The target is a SIMPL domain-containing protein from Gammaproteobacteria.

Target sequence: MSPHLMSTASAETLDKQHPRSIHVSGTGKVSVAPDKADLTLSVEVQAKTAEAARNQAANTMAALIKAVKNEDVADKDIQTRSVSLYPNYSPDTANKIIGYQLTNQVSVCIRNISKASDIIDSAVKTGGNSTRLQGISFAIDKPESALAQAREKAYANAKIKAEQYAKLAGMSLGSPLHISEGTDMPATPMPYGEMRTMKAAMSDSASTPVQAGEQEVSVTVDVMFGIE

Starting minibinder sequence: SRRRRQVFAKRFPYPADIESAVKLIKLLLRLEGFDLKLIKKEGNRYEFRGSPKGDYYPLISIEGEGNMVDLKMDLVS

Predicted complex (target, then binder):
Amino acid sequence: MSPHLMSTASAETLDKQHPRSIHVSGTGKVSVAPDKADLTLSVEVQAKTAEAARNQAANTMAALIKAVKNEDVADKDIQTRSVSLYPNYSPDTANKIIGYQLTNQVSVCIRNISKASDIIDSAVKTGGNSTRLQGISFAIDKPESALAQAREKAYANAKIKAEQYAKLAGMSLGSPLHISEGTDMPATPMPYGEMRTMKAAMSDSASTPVQAGEQEVSVTVDVMFGIE
Amino acid sequence: SRRRRQVFAKRFPYPADIESAVKLIKLLLRLEGFDLKLIKKEGNRYEFRGSPKGDYYPLISIEGEGNMVDLKMDLVS
């Protein structure tokens, strides 16, 4: 709306459409200990037919899930994932299928981290050579308290910035007119992938030490404050 | 003379007691073919010896500090 057209609307109306404001971003971070572990296991089988591969994988997966449940993992904390089936080709004859490989994954949420070793050991013993540990990571299951604290810090951080700008402009900070939030809760992987390289390290030069930082819950707010 | 060379080091958070961390790390390393024997335990520090390879054997240490765990491997000749 141009200044020419302001004669058709009151100054009060234009102030409501484009309020004088300060836009700031605030960040709050809270260090929090993870309270669960997320485990990924796979069952990998080979067979001459796709149906045999499916049946063998299903039987092994059922036994694996039972073993995990016997370690007091609840049904809701075990989640099966999609199945991948791939043909195996003859090395000697082009396009000749000589069998099938099937991979089936399961995710297990471990709420008592101290039991992770027992759960993995039981699953691997039950599944034998068909069972593989794909990874383990630590995560925050109940982030509500940490998020609330991070929001308080993010908003306070934004407000301090807005108050400084209002003062520099010779104005008073008003009420918040708009608040937009983003959150970040990264999972921290157990370094199992790096541990897999330790046998290669026995033959080669030293690796550089690597440090993982503490796990932080982060909230960012974008706040629009009115000014007077 | 005896030579000792660090060939792996990783520091990572672990949100339970050091005994459970050691138990888990031993299992994970066993799955990767390390047959570890405990040779020293002092407080939150554990040292293990693995099977020799040639003139070297791996010395693996696991140490807890707060909510952090240090996993290291040296080759000892």
């Amino acid at each position: 709306m141009s200044p020419h057209l302001m004669s058709t609307a009151s100054a009060e109306t234009l102030d409501k459409q484009h309020p004088r404001s300060i836009h700031v971003s605030g960040t709050g971070k809270v260090s929090v200990a993870p309270d669960k572990a997320d485990l990924t296991l796979s069952v990998e089988v080979q067979a001459k037919t796709a149906e045999a591969a499916r049946n063998q994988a299903a039987n092994t997966m059922a036994a694996l899930i039972k073993a995990v449940k016997n370690e007091d993992v609840a049904d809701k904390d075990i989640q099966t994932r999609s199945v991948s089936l791939y043909p195996n080709y003859s090395p000697d004859t082009a396009n000749k299928i000589i069998g099938y490989q099937l991979t089936n994954q399961v995710s297990v949420c471990i709420r008592n981290i101290s039991k992770a070793s027992d759960i993995i050991d039981s699953a691997v013993k039950t599944g034998g050579n068909s069972t593989r540990l794909q990874g383990i990571s630590f995560a925050i299951d109940k982030p509500e308290s940490a998020l609330a604290q991070a929001r308080e810090k993010a908003y306070a951080n934004a407000k301090i910035k807005a108050e400084q700008y209002a003062k520099l402009a010779g104005m008073s900070l008003g009420s918040p007119l708009h608040i937009s939030e983003g959150t970040d809760m990264p999972a921290t992987p157990m370094p199992y992938g790096e541990m897999r390289t330790m046998k290669a390290a026995m033959s080669d030069s030293a690796s550089t030490p690597v440090q993982a930082g503490e796990q932080e819950v982060s909230v960012t707010v974008d706040v629009m404050f009115g000014i007077e | 003379s005896r030579r000792r060379r660090q060939v792996f080091a990783k520091r990572f958070p672990y949100p339970a007691d050091i005994e459970s961390a050691v138990k888990l790390i031993k299992l994970l390393l066993r799955l990767e073919g390390f047959d570890l024997k405990l040779i020293k335990k002092e407080g939150n520090r554990y040292e293990f010896r693995g099977s020799p390879k040639g003139d070297y054997y791996p010395l693996i240490s696991i140490e807890g500090e707060g909510n952090m765990v240090d996993l290291k491997m040296d080759l000892v000749s």

Nothing here was measured: all structures and effects on binding were computed by a model that predicts structure.

## Step 1: positions 20, 27 and 53

The first swaps were S20→A/L27→H/K53→A. On the binder's first helix, S20 touched target S114 and L27 lay against target S117, I120 and D121, while loop residue K53 touched target M202 and hydrogen-bonded to S203. The set was predicted to diminish binding, so the starting design remained the parent sequence. H27 no longer reached target S117, and A53 lost the hydrogen bond and only grazed M202. Either loss could have contributed.

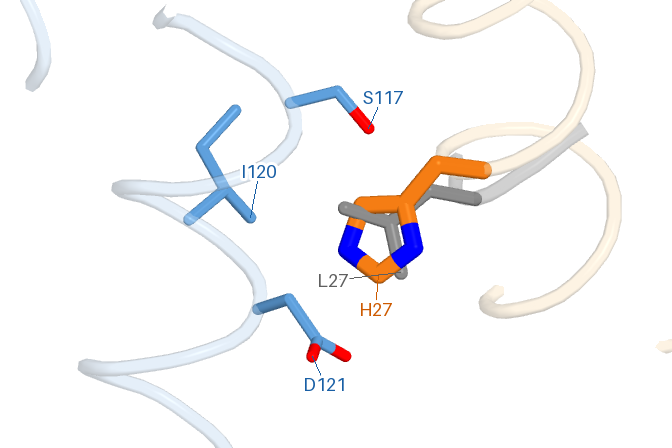
L27→H beside target S117, I120 and D121, with the old side chain gray, the new one orange and target residues blue. Dashes in these pictures mark polar contacts in a single prediction; the discussion ignores those that don't recur across predictions.

## Step 2: position 24

L24→N replaced a helix leucine resting on target S117 and M190. This was expected to hurt badly, and it was dropped. The model could no longer place the binder with confidence. Asparagine is close to leucine in size but polar, so this spot probably needs a hydrophobic side chain.

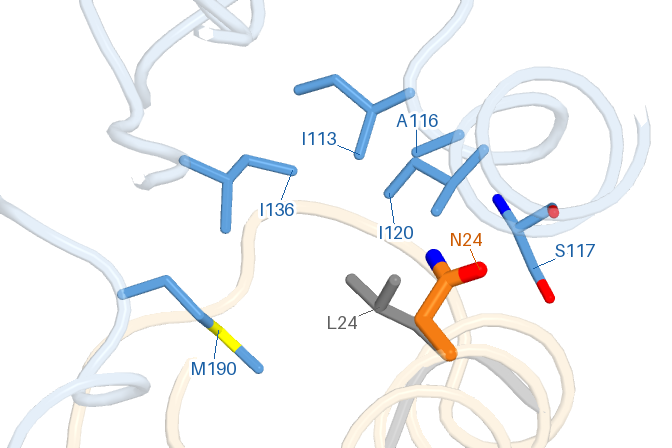
L24→N among target I113, S117, I120 and M190.

## Step 3: positions 8, 24, 31 and 32

In F8→S/L24→E/L31→T/E32→D, strand residue F8 had covered target E194, M195 and M198. Along the helix, L24 met target S117 and M190, L31 skimmed V124 and its neighbors, and E32 hydrogen-bonded to Y192 and formed a salt bridge with R196. The combination was predicted to be strongly deleterious and was discarded. No reliable complex emerged. Given step 2, a charge at binder position 24 may have been enough.

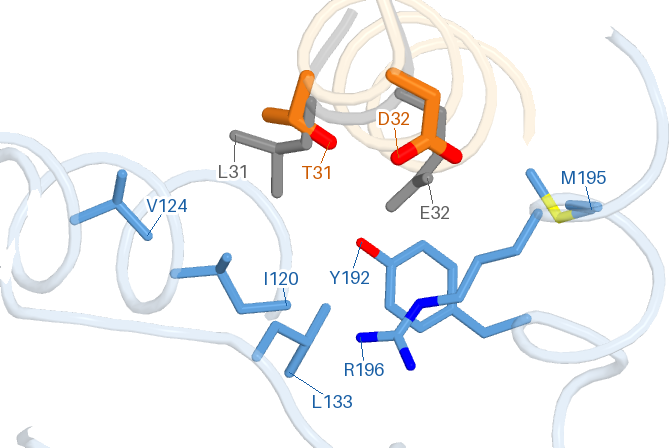
L31→T/E32→D near target V124, Y192 and R196.

## Step 4: positions 17, 23 and 75

Next came D17→S/K23→L/L75→F. Loop residue D17 hardly reached target S114, helix residue K23 bonded to the target's S117 backbone and D118 side chain, and strand residue L75 touched target M202. Predicted binding fell sharply, leaving the parent sequence unchanged. The binding mode became uncertain. Leucine cannot make lysine's hydrogen bond or salt bridge, a plausible but unisolated cause.

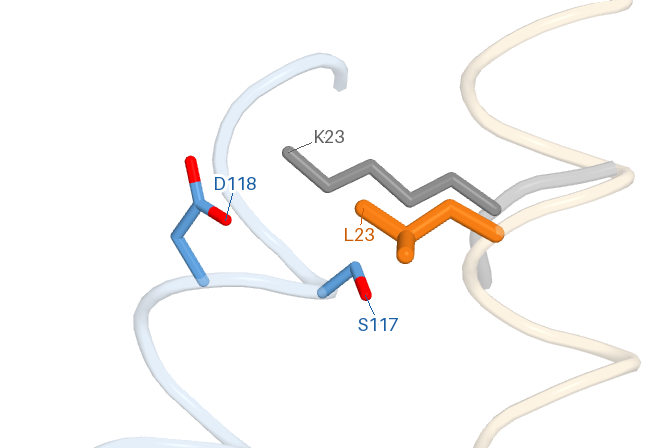
K23→L beside target S117 and D118.

## Step 5: position 53

K53→Y changed the loop lysine that contacted target M202 and S203. The swap was predicted to boost binding and entered the parent sequence. Y53 leaned on both target residues, without the hydrogen bond to S203. A broad aromatic ring may suit the methionine better than a flexible, charged chain.

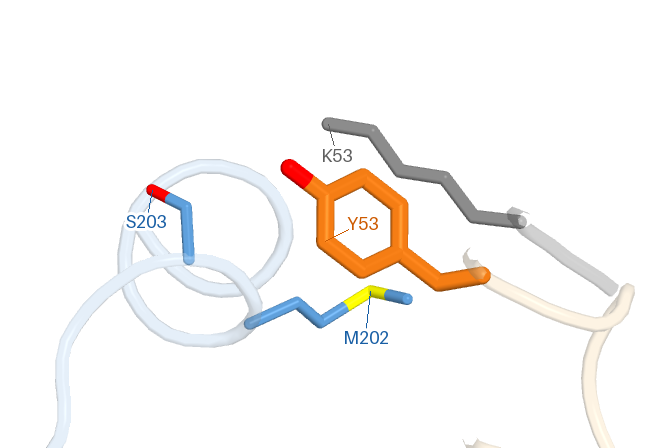
K53→Y next to target M202 and S203.

## Step 6: positions 8, 10 and 51

F8→M/K10→N/S51→D altered two residues on the first strand and one in a loop. F8 sat on target E194, M195 and M198, K10 on P191 and E194, and S51 just brushed M202. These swaps were expected to help, and all were carried forward. M8 met target P191, E194 and M198, N10 kept only P191, and D51 made no lasting contact. Binder R5 gained a hydrogen bond to the target's M202 backbone and Y53 one to S203, so the benefit may have been indirect.

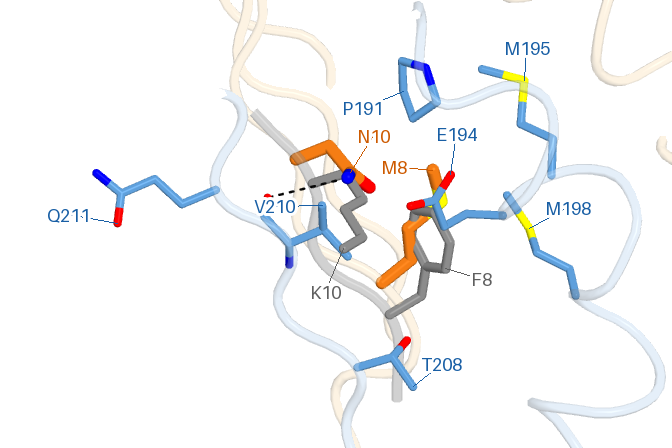
F8→M/K10→N near target P191, E194, M195 and M198.

## Step 7: positions 5, 11, 13 and 25

This step tried R5→N/R11→L/P13→V/I25→Y. On the first strand, R5 hydrogen-bonded to the backbone of target A201, M202 and D204, R11 paired backbone to backbone with A212, and P13 touched P34 and T188. Helix residue I25 met target M190. The set was predicted to diminish binding greatly and was not kept. With no trustworthy pose to inspect, the cause stayed open, though asparagine's shorter reach at position 5 was one candidate.

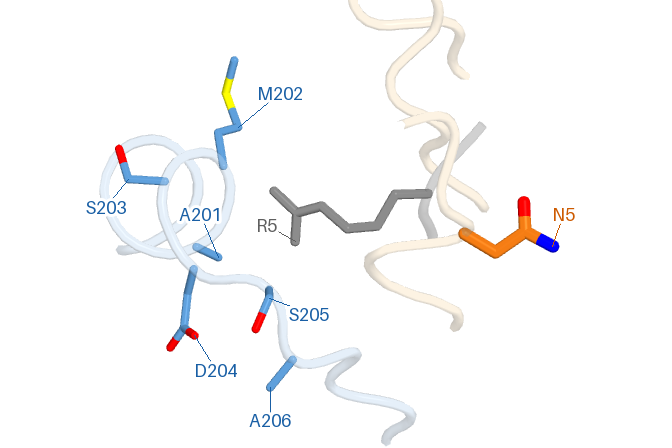
R5→N along target A201, M202, D204 and S205.

## Step 8: positions 10, 14, 65 and 73

Before N10→L/Y14→L/E65→D/M73→Q, N10 touched target P191, loop residue Y14 lay on I113 and F138, E65 had no stable target contact, and strand residue M73 met M198 and M202. The result was predicted to be beneficial and became the parent sequence. L10 spread across target P191, E194, M195 and V210, and Q73 hydrogen-bonded to the M198 backbone. L14 only skimmed target A33 and P34, and D65 stayed clear. Leucine filling a largely nonpolar patch is an appealing explanation, but it was not tested alone.

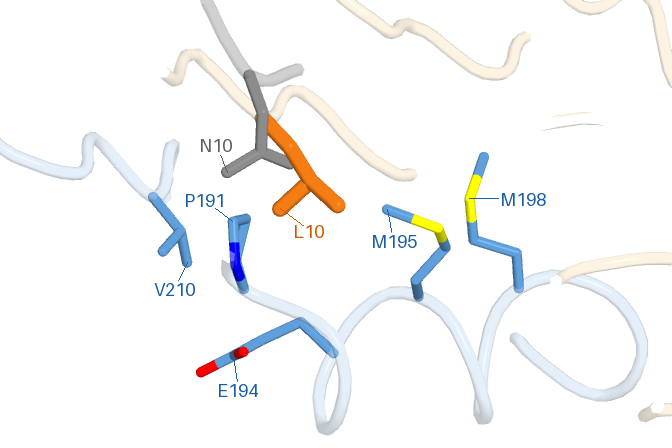
N10→L among target P191, E194, M195 and V210.

## Step 9: position 13

P13→E replaced the strand proline nestled among target P34, F138, T188 and Q215. A large drop in binding was predicted, and the proline stayed. E13 retained only target P34, and binder L10 lost target M195. The compact, rigid ring probably both fitted this site and shaped the strand in ways a charged glutamate could not.

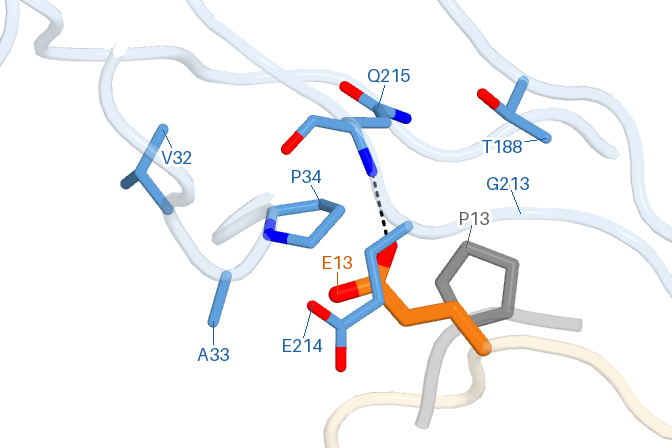
P13→E near target P34, T188 and Q215.

## Step 10: positions 15, 33 and 53

P15→I/G33→W/Y53→V involved three loop residues. P15 rested on target I113 and F138, G33 made a backbone hydrogen bond to K199, and Y53 touched M202. Together the swaps were expected to hurt considerably and were set aside. I15 and V53 kept those partners, while W33 pressed on target M198 and K199 without the hydrogen bond. Binder P13 also lost target P34, F138 and Q215, suggesting that the damage spread beyond the swapped sites.

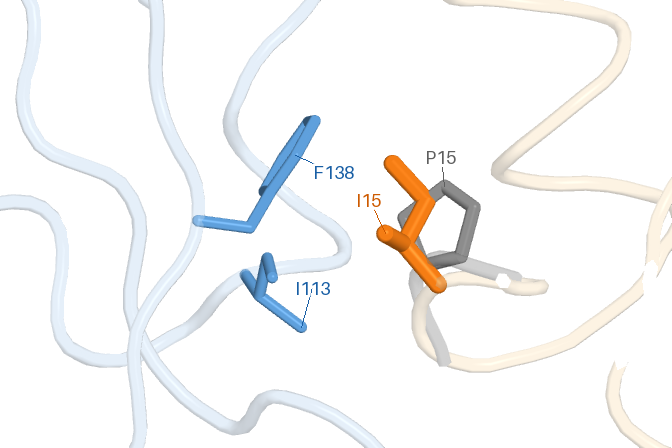
P15→I against target I113 and F138.

## Step 11: position 67

N67→R changed a loop asparagine that hydrogen-bonded to the target's S31 backbone and touched V32 and A33. It was predicted to be deleterious, so N67 remained. R67 formed a salt bridge with target E214 but abandoned the earlier partners. The new ion pair apparently did not repay the loss of a short, close-fitting side chain.

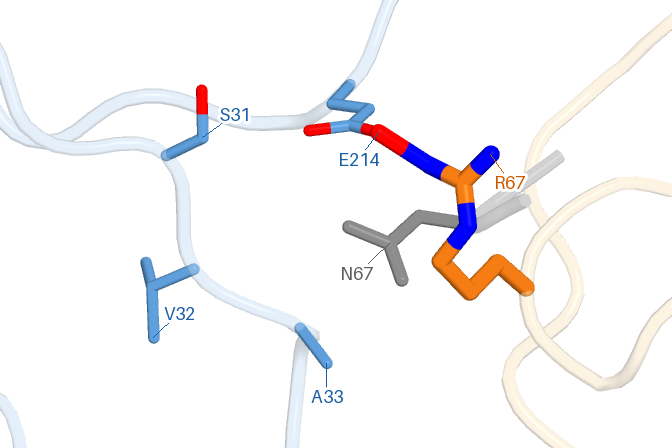
N67→R near target S31, V32, A33 and E214.

## Step 12: positions 24, 25, 27 and 29

L24→H/I25→V/L27→R/L29→R all fell on the first helix. L24 contacted target S117 and M190, I25 grazed M190, L27 met S117, I120 and D121, and L29 lay on M195 and M198. The variant was predicted to diminish binding severely and went no further. Its placement on the target was unresolved. Polar and charged groups probably spoiled the helix's hydrophobic contacts, in line with step 2.

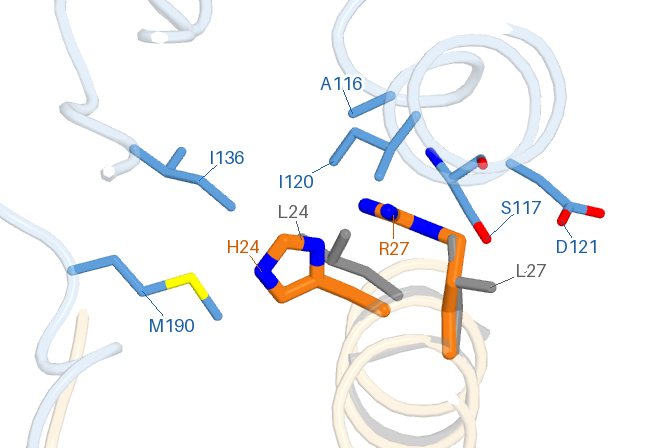
L24→H/L27→R facing target S117, I120, D121 and M190.

## Step 13: position 73

Q73→M restored the original strand residue in place of a glutamine that touched target M198 and bonded to its backbone. The reversal was predicted to be neutral, and the parent sequence kept Q73. M73 traded the hydrogen bond for contact with target M202. This suggests that the gain in step 8 came mostly from the other swaps.

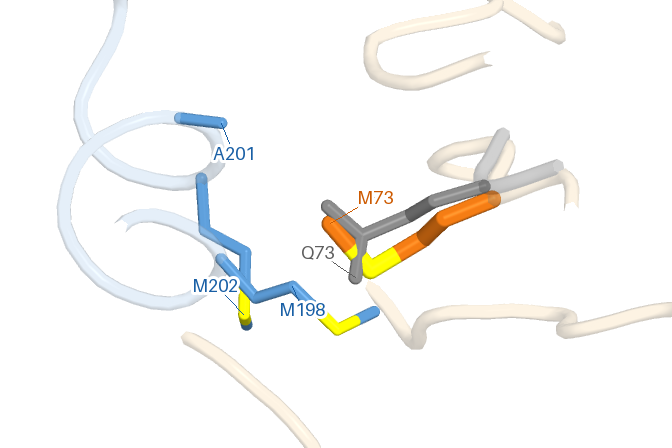
Q73→M beside target M198 and M202.

## Step 14: positions 29, 30 and 31

L29→E/R30→Q/L31→H changed consecutive helix residues. L29 lay on target M195 and M198, R30 formed a salt bridge with D121, and L31 touched V124. This was expected to hurt a great deal and was rejected. The model found no convincing arrangement. Removing hydrophobic contacts and an ion pair at once could explain that, though their shares are unknown.

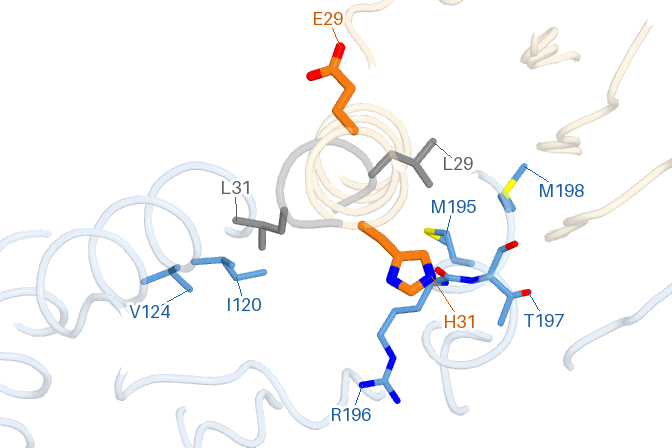
L29→E/L31→H near target V124, M195 and M198.

## Step 15: position 32

E32→Q took the charge off a helix residue that hydrogen-bonded to target Y192 and rested on R196. Predicted binding was essentially unchanged, and E32 was retained. Q32 preserved both interactions, so length and hydrogen bonding seemed to matter more here than charge.

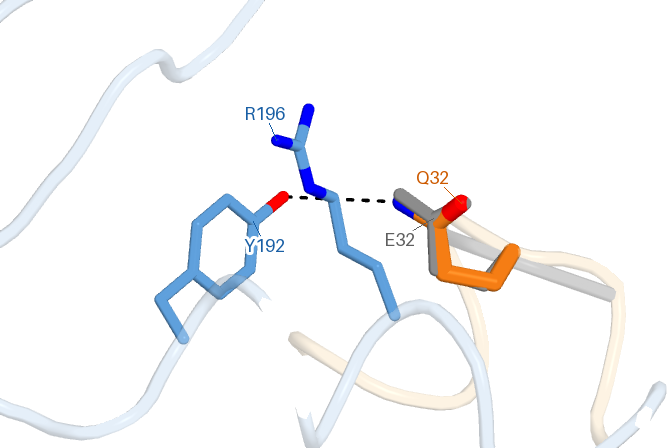
E32→Q beside target Y192 and R196.

## Step 16: positions 10, 14 and 31

In L10→V/L14→H/L31→A, L10 had covered target P191, E194, M195 and V210, L14 had skimmed A33 and P34, and L31 had met V124. The trio was predicted to be highly deleterious, so all three leucines stayed. No dependable pose resulted. Shorter side chains at 10 and 31 may have left gaps, although H14 could also have contributed.

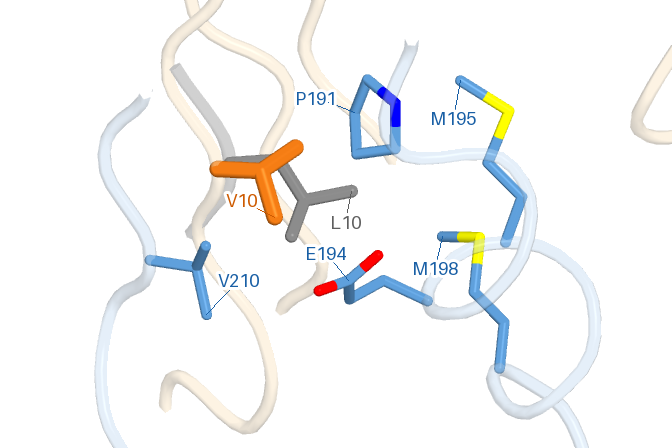
L10→V among target P191, E194, M195 and V210.

## Step 17: positions 5, 6, 11 and 33

The swaps here were R5→M/Q6→W/R11→A/G33→K. R5 lightly touched target S203 to S205, Q6 had no regular partner, R11 paired with the V210 and A212 backbone and touched Q211, and G33 bonded to K199. They were predicted to diminish binding steeply and were left out. The binder had no well-defined position. Alanine can still make backbone hydrogen bonds, so the contacts did not readily explain this, but glycine's flexibility at 33 may matter.

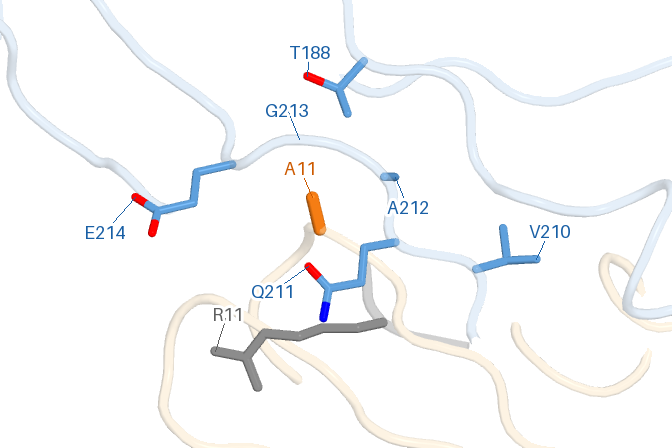
R11→A alongside target V210, Q211 and A212.

## Step 18: positions 14, 56 and 71

With L14→I/Y56→N/L71→F, the old L14 had skimmed target A33 and P34, loop residue Y56 had no consistent contact, and strand residue L71 had met M195 and M198. The set was expected to make little difference, and the parent sequence stood. I14 settled on target A33, N56 stayed clear, and F71 only brushed M198. Small gains and losses may have canceled.

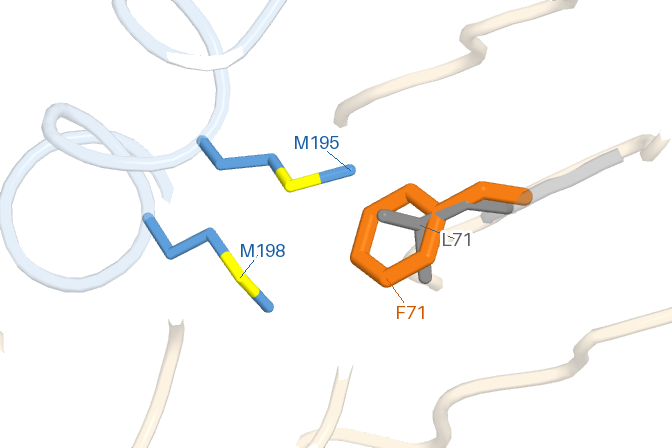
L71→F near target M195 and M198.

## The resulting design

The best design came from step 8 and carried F8→M/K10→L/Y14→L/S51→D/K53→Y/E65→D/M73→Q relative to the start. It was predicted to bind far better than the starting design, with a confidently modelled interface.

Final sequence: SRRRRQVMALRFPLPADIESAVKLIKLLLRLEGFDLKLIKKEGNRYEFRGDPYGDYYPLISIEGDGNMVDLKQDLVS

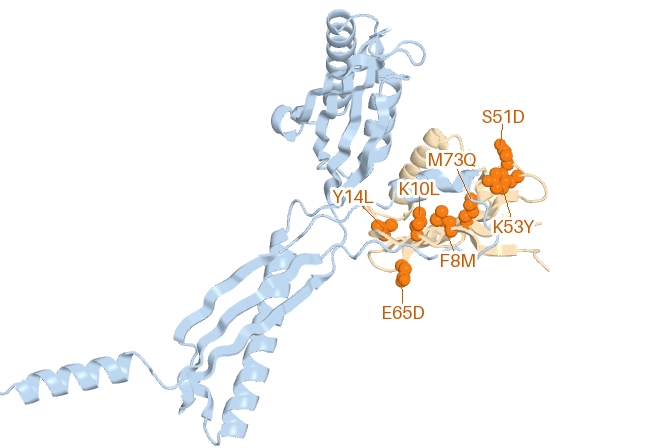
The whole final complex, with the target pale blue, the binder pale orange and side chains that differ from the start as orange spheres.

## What this target wants

The predictions favor a hydrophobic helix, with binder L24, L27, L28, L29 and L31 covering target I120, V124, M190, M195 and M198. At its edges, K23 and R30 pair with target D118 and D121, and either glutamate or glutamine at 32 reaches target Y192.

They also favor a first strand that pairs with the backbone of target V210 and A212, with leucine at 10 and proline at 13. In the binder's loops, tyrosine at 53 suits target M202, and asparagine at 67 suits the S31 backbone. Strand position 73 accepts methionine or glutamine.

The clearest things to avoid are a polar residue at 24, glutamate at 13 and arginine at 67. Replacing G33, shrinking L10 or L31, and charging L27 or L29 also looked risky, but that evidence came only from combined swaps.